User: A tyrosine on a loop of the Veg protein from Eubacteriales sits against the heavy chain of a designed antibody Fv. What does the surrounding site ask of a binder?

Target: MAVQQADINRVRASVSGQLGNKVMIQLDRGRNRVDIQEGVIKGAYPSVFTILVDDENEKNPPQLLSFSYADVLTRDIRMKLC

Starting Fv: VH: QVQLQQSGPRLVRPSQTLSLTCAISGDSVSSNGIAWSWIRQSPSRGLEWLGRTIYFGEWDNDYAVSVKSRITVNPDTSRNQFTLQLNSVTPEDTALYYCARTNTGHDVDGFDYWGQGTLVTVSS VL: QSALTQPASVSGSPGQSITISCTGTSSKMGSMSLVTWYQQHPDKAPKVLLYYYIYRYSGVSSRFSGSKSGNTASLTISGLQAEDQADYHCSSVASYGPYVFGGGTKLTVL

Predicted starting complex, target first:
């Protein structure tokens, strides 16, 4: 089944309402590796949203990651509010 | 390298529309993930973000709740500029107006380039 | 009615360190990890100093440093110099908008 616009709109609305809030994110990194990280929702845009996530090396600044709302629906990223 | 040059009237009468223009050099108004904002400053309210336009895969505009019913921010790609339109002004809209840039989709954040400022007085 | 509270003024003497606070006053303020600090000299536009509460923008002196604790972000200026006399602003993200500014702090160098 194709991802529907109504579902994308629902995810966008949910993410937009959580600007600045902490989330736990789960990413599939290939080779069956799953990373669980804490991030902060930085921005929400029509097609994408951004999350500021701590780098694995604590000496490095955090990374700004971008995801489409479809990535949430296909479970390429899973998010839980903290 | 990036420079923002503002233009527009300094005196506007109540109930009229305040219109300002910000011309961009050293960057493009359509650069992906770069937001172009209007910010004003007054003694009573300090710095106040008003709204922005951005191209991030598609055009998007966002506005502060306090002015959302009266404001429009538009890009002009042919002249490489963006504009502020604030309708139905009152004396409370008297302020120093700035245009500014931020990198919304990058690891570095903040309003890193500002125009020179335009002091707009709303008075009869 | 800013959701970020700053002291109206602070002062210090050359060579001293001073700290300016920026406190979220509402549960609607997001993480203080998103705080940005600006310096504004009279009759000039603000200039960005720090982003993500702690990282210096390119060309900013290492005398400027940032920290956070709970709902408060702090800007520390060490080795205070006359040219540090300026207004200082913080900004962050709230659930109701992407850019919220504090009321500003006037720093006087005595």
């Amino acid at each position: 089944m194709a991802v529907q616009q109504a579902d994308i709109n629902r995810v966008r609305a949910s993410v937009s309402g959580q600007l600045g809030n902490k989330v736990m994110i789960q990413l599939d990194r290939g080779r069956n590796r799953v990373d669980i990280q804490e991030g902060v929702i930085k921005g929400a845009y029509p097609s994408v949203f951004t999350i500021l996530v701590d780098d694995e090396n604590e000496k490095n600044p955090p990374q700004l990651l971008s995801f489409s709302y479809a990535d949430v629906l296909t479970r390429d990223i899973r998010m839980k509010l903290c | 390298q990036v420079q923002l040059q503002q233009s527009g009237p300094r005196l506007v009468r109540p109930s009229q529309t305040l219109s300002l223009t910000c011309a961009i050099s050293g960057d493009s108004v359509s650069s992906n993930g770069i937001a172009w904002s209007w910010i004003r400053q007054s003694p009573s309210r300090g710095l106040e973000w008003l709204g922005r336009t951005i191209y991030f895969g598609e055009w998007d505009n966002d506005y502060a709740v306090s002015v959302k019913s009266r404001i429009t921010v538009n890009p002009d790609t042919s002249r490489n500029q963006f504009t502020l339109q604030l309708n139905s002004v009152t004396p409370e809209d008297t302020a120093l107006y700035y245009c500014a840039r931020t990198n919304t989709g990058h690891d570095v954040d903040g309003f890193d380039y500002w125009g020179q400022g335009t002091l707009v007085t709303v008075s009869s | 009615q800013s959701a970020l509270t700053q002291p109206a003024s602070v002062s210090g003497s050359p060579g001293q360190s001073i700290t300016i606070s920026c406190t979220g006053t509402s549960s609607k303020m997001g993480s203080m990890s998103l705080v940005t600090w600006y310096q504004q000299h009279p009759d000039k536009a603000p200039k960005v100093l720090l982003y993500y509460y702690i990282y210096r923008y390119s060309g900013v002196s290492s005398r400027f440093s940032g920290s956070k604790s709970g709902n408060t972000a702090s800007l520390t200026i060490s080795g205070l110099q006359a040219e540090d006399q300026a207004d200082y602003h913080c900004s962050s993200v709230a659930s109701y908008g992407p850019y919220v500014f504090g009321g500003g702090t006037k720093l006087t160098v005595l």

Expert: All structures here are computer models, and their binding effects are predicted rather than measured. H: and L: mark the binder's heavy and light chains, numbered sequentially; target residues have no prefix.

User: The first round puts tyrosine in place of H:Asp60, which rests on Pro46 from CDR-H2, and alanine in place of H:Thr104, which meets Tyr45 from CDR-H3. Is that a stronger binder, a weaker binder, or no change?

Expert: A weaker binder, by prediction. No reliable pose emerges, so neither substitution can be singled out. The start remains the running best.

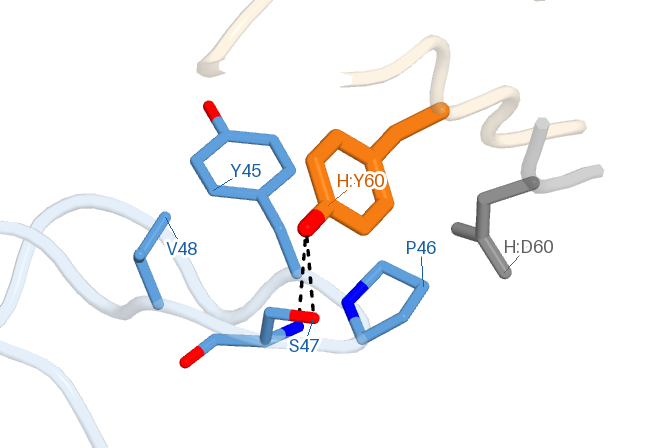
Tyrosine in place of H:Asp60 near Tyr45 and Pro46, with the old side chain gray, the new one orange and target residues blue. Dashes in these pictures mark polar contacts in a single prediction; some don't hold up in repeat predictions, and the text doesn't count them.

User: What is the expected outcome of leucine in place of L:Gly30 in CDR-L1 and glutamine in place of L:Ser95 in CDR-L3? The glycine grazes Gly20 and Asn21; the serine brushes Ser16, Gly17 and Leu19.

Expert: Binding is predicted to stay about the same, so neither is kept. The leucine only skims Gly20, while the glutamine hydrogen-bonds to the Gly17 backbone. That bond may merely repay the cost of displacing water.

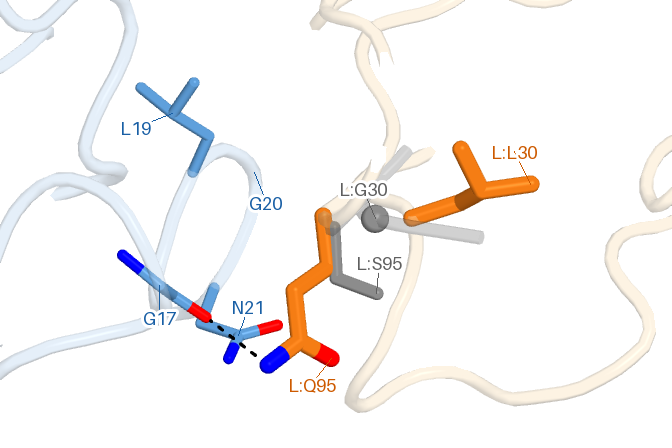
Glutamine in place of L:Ser95 and leucine in place of L:Gly30, with Gly17, Leu19, Gly20 and Asn21.

User: In CDR-H3, H:Asp109 forms a salt bridge with Lys42 on a target strand. Does glutamine in its place compromise binding?

Expert: Yes, predicted binding falls, and the aspartate stays. The variant's pose is uncertain, but a neutral amide cannot preserve the charge pairing, which plausibly explains the loss.

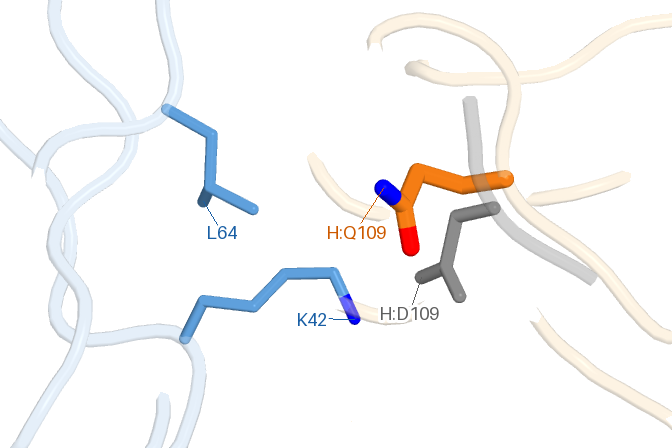
Glutamine in place of H:Asp109, with Lys42 and Leu64.

User: H:Phe56 in CDR-H2 lies against Tyr45 and Val48, and L:Leu34 in CDR-L1 against Val40 and Lys42. How is recognition affected by asparagine in place of H:Phe56 with isoleucine in place of L:Leu34?

Expert: Modelled recognition suffers, and both are dropped. Losing the aromatic ring or moving the leucine's branch point could spoil hydrophobic packing, but there is no dependable structure to show either.

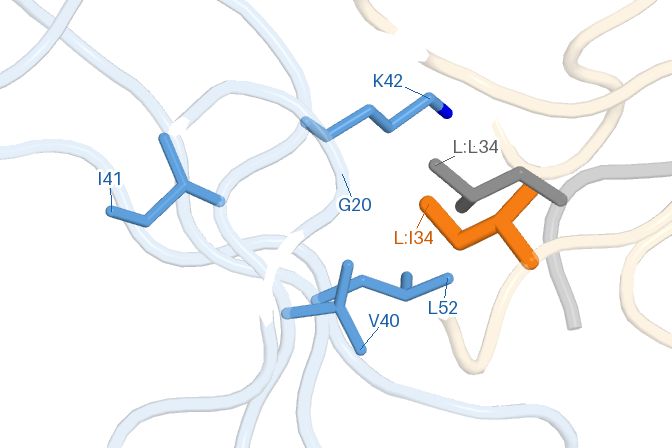
Isoleucine in place of L:Leu34, near Val40, Lys42 and Leu52.

User: With leucine alone in place of H:Asp60, the neighbour of Pro46, is affinity lost or gained?

Expert: It is predicted to be lost, so the aspartate remains. The binder cannot be placed with confidence, though the result suggests this position needs something other than hydrophobic contact with proline.

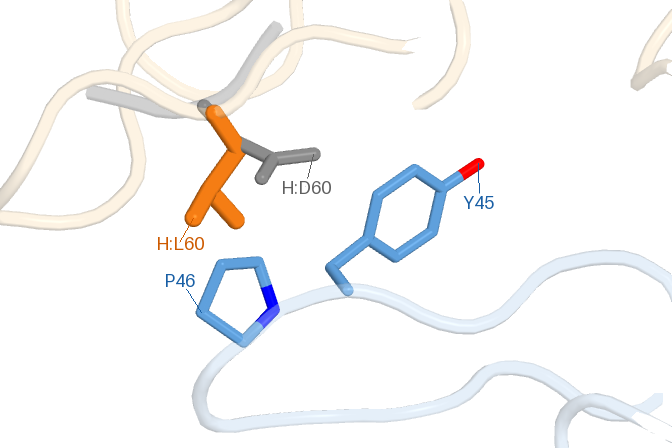
Leucine in place of H:Asp60, laid onto the earlier design's pose beside Tyr45 and Pro46.

User: L:Ile54 in CDR-L2 has no consistent contact with the target. Where does arginine in its place fall: stronger, weaker or unchanged?

Expert: A far stronger predicted binder, and the new running best. The arginine forms salt bridges with the target's Asp54 and Glu58 and hydrogen-bonds to the Asp55 backbone. Next door, L:Tyr55 gains a hydrogen bond to Asp54. A long, positive side chain appears to reach an acidic loop that isoleucine cannot use.

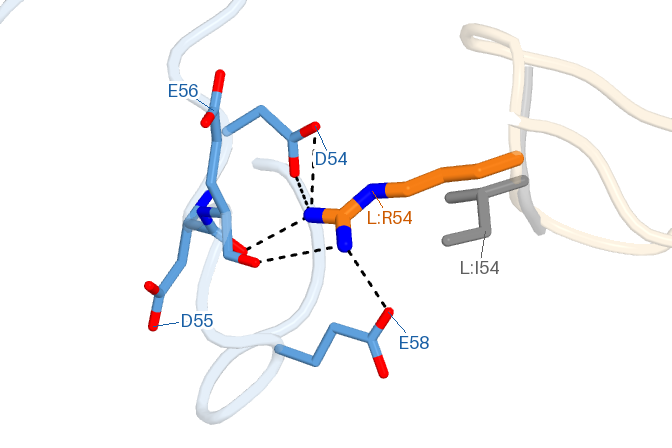
Arginine in place of L:Ile54, with the target's Asp54, Asp55, Glu56 and Glu58.

User: L:Lys28 in CDR-L1 hydrogen-bonds to the Leu19 backbone and leans on Asn21. What should I expect from aspartate in its place?

Expert: The prediction is greatly diminished binding, so the lysine stays. Aspartate finds no lasting partner, the pose shifts, and the backbone bond between L:Ser31 and Gly20 disappears. Aspartate's side chain cannot donate a hydrogen bond, which may leave the loop unanchored.

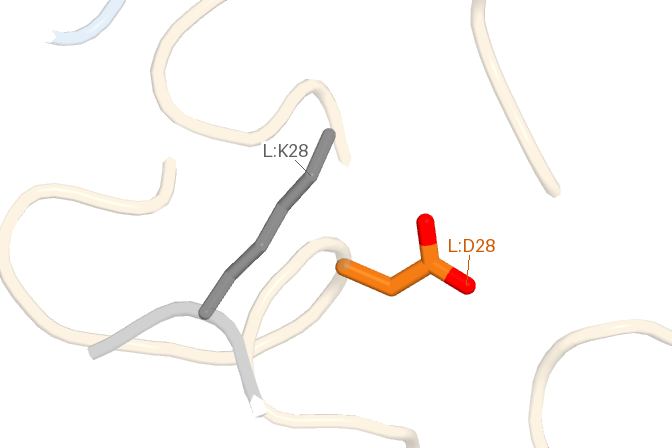
Aspartate in place of L:Lys28, with the old binder laid onto the new pose.

User: Back beside Pro46, does arginine in place of H:Asp60 compromise binding relative to the running best?

Expert: Yes, computed binding weakens, and it is not kept. Arginine still touches Pro46, but H:Glu58 loses its hydrogen bond to Ser47. With Arg12 nearby, a preference for negative charge would fit the tyrosine, leucine and arginine results alike.

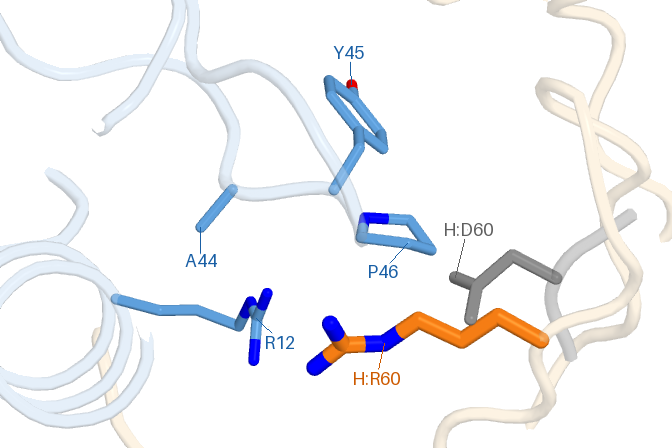
Arginine in place of H:Asp60, with Arg12, Tyr45 and Pro46.

User: Help me understand how glutamate in place of L:Lys28, the partner of Leu19 and Asn21, affects recognition.

Expert: Recognition suffers badly in the prediction, and lysine is retained. Glutamate makes no stable contact, the binder moves, and L:Ser31 again loses its bond to Gly20. Extra length over aspartate apparently cannot make up for the missing donor.

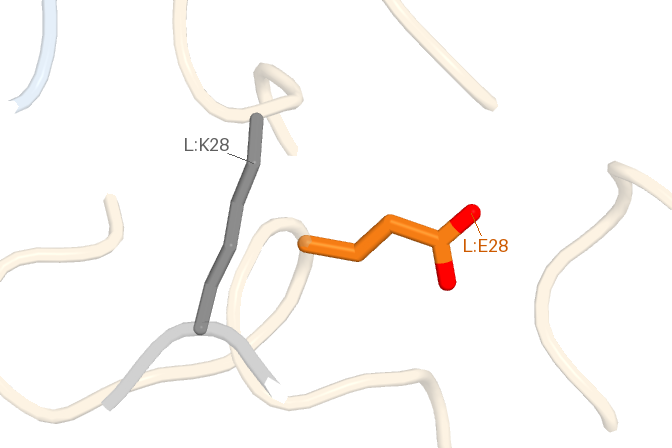
Glutamate in place of L:Lys28, with the old binder laid onto the new pose.

User: This round pairs leucine in place of H:Arg52, which grazes Tyr45 from CDR-H2, with isoleucine in place of L:Lys28, which bonds to Leu19. Does affinity rise or fall?

Expert: Expected affinity falls sharply, and neither is carried forward. No trustworthy pose results. Isoleucine also lacks a side-chain donor, but the heavy-chain substitution may share the blame.

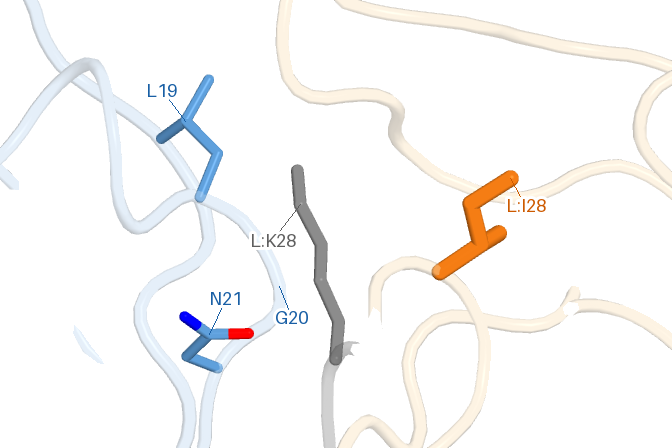
Isoleucine in place of L:Lys28, laid onto the earlier design's pose by Leu19, Gly20 and Asn21.

User: In the running best, H:Thr104 only brushes Lys42, Tyr45 and Leu64. Sort glutamate in its place as stronger, weaker or no change.

Expert: Stronger, as modelled, and it becomes the running best. The glutamate hydrogen-bonds to Tyr45, and its backbone bonds to Lys42. Its longer reach probably lets it accept a bond from the tyrosine hydroxyl, while the nearby lysine may suit its charge.

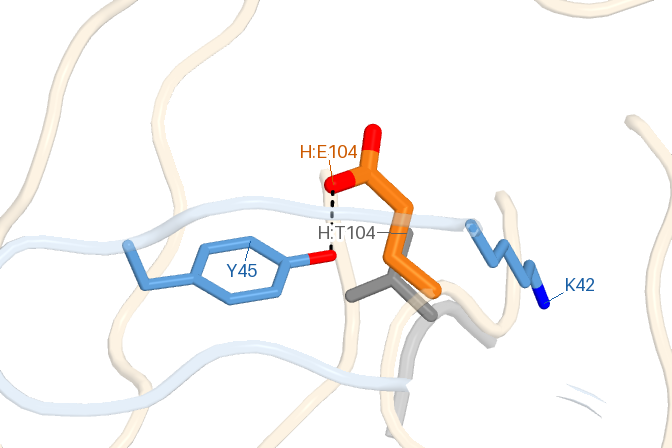
Glutamate in place of H:Thr104, with Lys42 and Tyr45.

User: What is expected from valine in place of H:Asp107 in CDR-H3 plus asparagine in place of L:Met29 in CDR-L1? The aspartate hydrogen-bonds to the Leu64 backbone, and the methionine has no regular partner.

Expert: Binding is predicted to improve, and both join the running best. Valine nestles against Pro62, Gln63 and Leu64. Asparagine hydrogen-bonds to the backbones of Lys22 and Cys82, and through its own backbone to Asn21, although H:Glu104 loses its backbone bond to Lys42. The gain could come from the nonpolar packing, the new polar bonds or both.

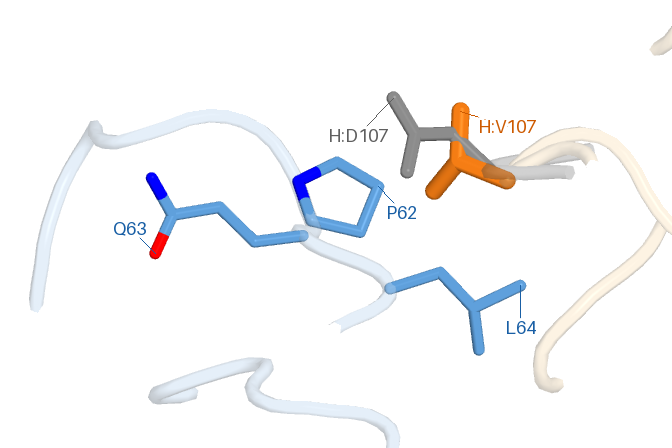
Valine in place of H:Asp107, with Pro62, Gln63 and Leu64.

User: L:Lys28 now lies along Leu19 and Gly20, bonding to the Leu19 backbone. Does asparagine in its place compromise binding?

Expert: No, it is predicted to roughly match the running best, which keeps its lysine. Asparagine preserves the Leu19 bond and adds one to Asn21. Set beside the acidic variants, this suggests that donating a hydrogen bond matters more here than positive charge.

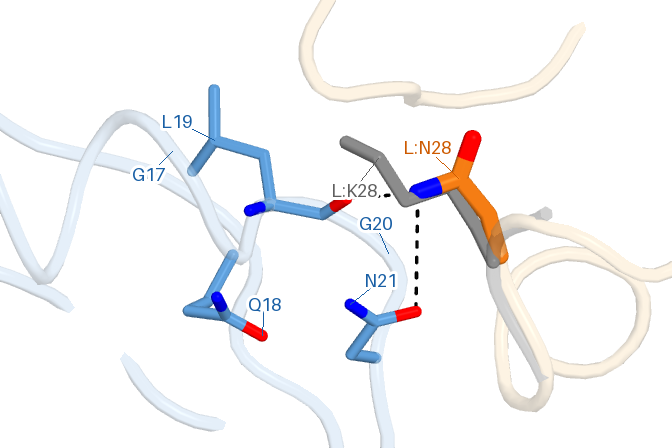
Asparagine in place of L:Lys28, near Leu19, Gly20 and Asn21.

User: How does recognition respond to arginine in place of H:Asp109, the salt-bridge partner of Lys42, together with threonine in place of L:Val93, which contacts Leu19 and Gly20 from CDR-L3?

Expert: Predicted recognition suffers, so both are set aside. Arginine brings a positive charge close to Lys42, threonine loses steady contact, and a salt bridge between H:Asp60 and Arg12 disappears. Losing the acid at H:109 is a likely cause, given the glutamine result, but threonine may contribute.

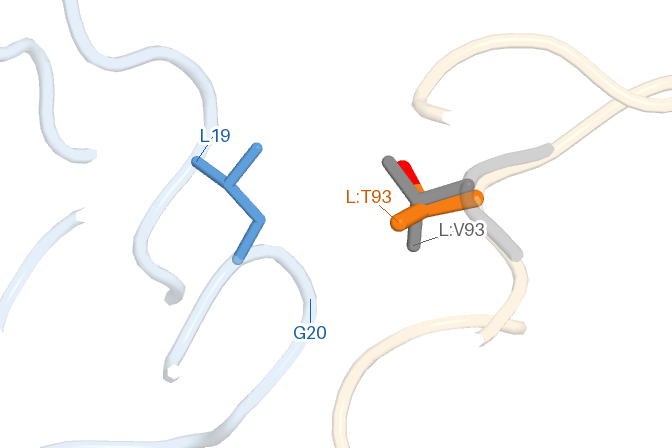
Threonine in place of L:Val93, with Leu19 and Gly20.

User: L:Tyr52 in CDR-L2 spans Lys42, Leu52 and Pro62, while L:Pro98 in CDR-L3 just reaches Leu19. With aspartate in place of L:Tyr52 and asparagine in place of L:Pro98, is affinity lost or gained?

Expert: Much of the predicted affinity is lost, and neither is kept. Aspartate still touches Leu52 but sits near the target's Asp54, while asparagine engages nothing consistently. Losing the ring and bringing like charges together seem the likeliest causes, though the substitutions are not tested separately.

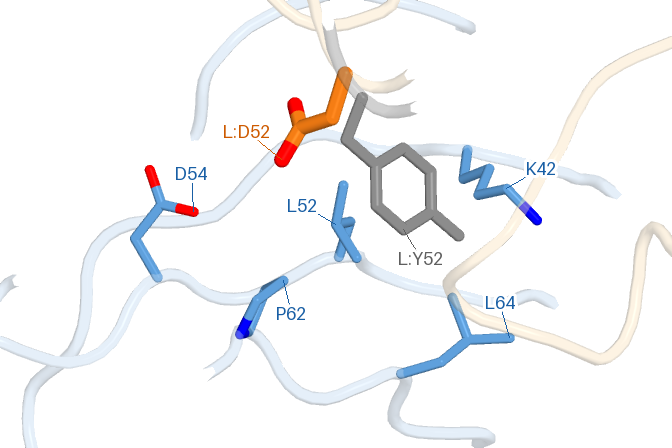
Aspartate in place of L:Tyr52, with the target's Lys42, Leu52, Asp54 and Pro62.

User: Which design ranks best overall?

Expert: The one carrying L:Arg54, H:Glu104, H:Val107 and L:Asn29, which is predicted to bind far better than the start and has a confidently modelled interface.

Its sequence: VH: QVQLQQSGPRLVRPSQTLSLTCAISGDSVSSNGIAWSWIRQSPSRGLEWLGRTIYFGEWDNDYAVSVKSRITVNPDTSRNQFTLQLNSVTPEDTALYYCARTNEGHVVDGFDYWGQGTLVTVSS VL: QSALTQPASVSGSPGQSITISCTGTSSKNGSMSLVTWYQQHPDKAPKVLLYYYRYRYSGVSSRFSGSKSGNTASLTISGLQAEDQADYHCSSVASYGPYVFGGGTKLTVL

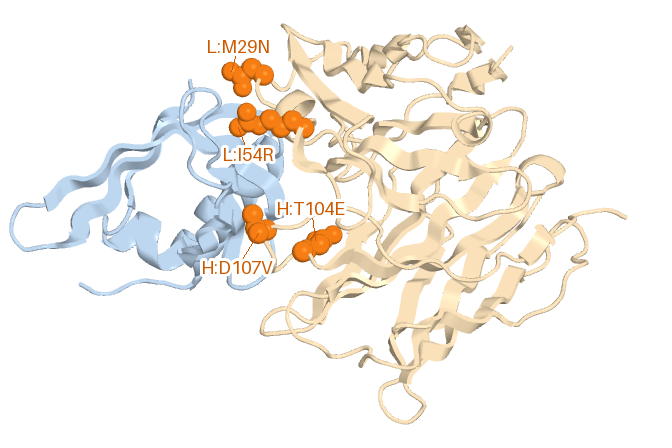
The whole final complex, with the target pale blue, the binder pale orange and side chains that differ from the start as orange spheres.

User: What does this target want from a binder?

Expert: The predictions favor charges matched to each patch: arginine at L:54 for the acidic loop, and aspartates at H:109 for Lys42 and H:60 for Arg12. They also favor glutamate at H:104 to bond with Tyr45, and a donor such as lysine or asparagine at L:28 for the Leu19 backbone.

In the models, aromatic H:Phe56 and L:Tyr52 and aliphatic H:Val107, L:Leu34 and L:Val93 supply packing, while L:Asn29 adds bonds to the target backbone. The evidence for each of these comes from paired substitutions, so their individual worth is less certain.

The predictions argue against acids at L:28, against giving up the negative charge at H:60 or H:109, and, more tentatively, against trading the interface's aromatic rings for small polar side chains.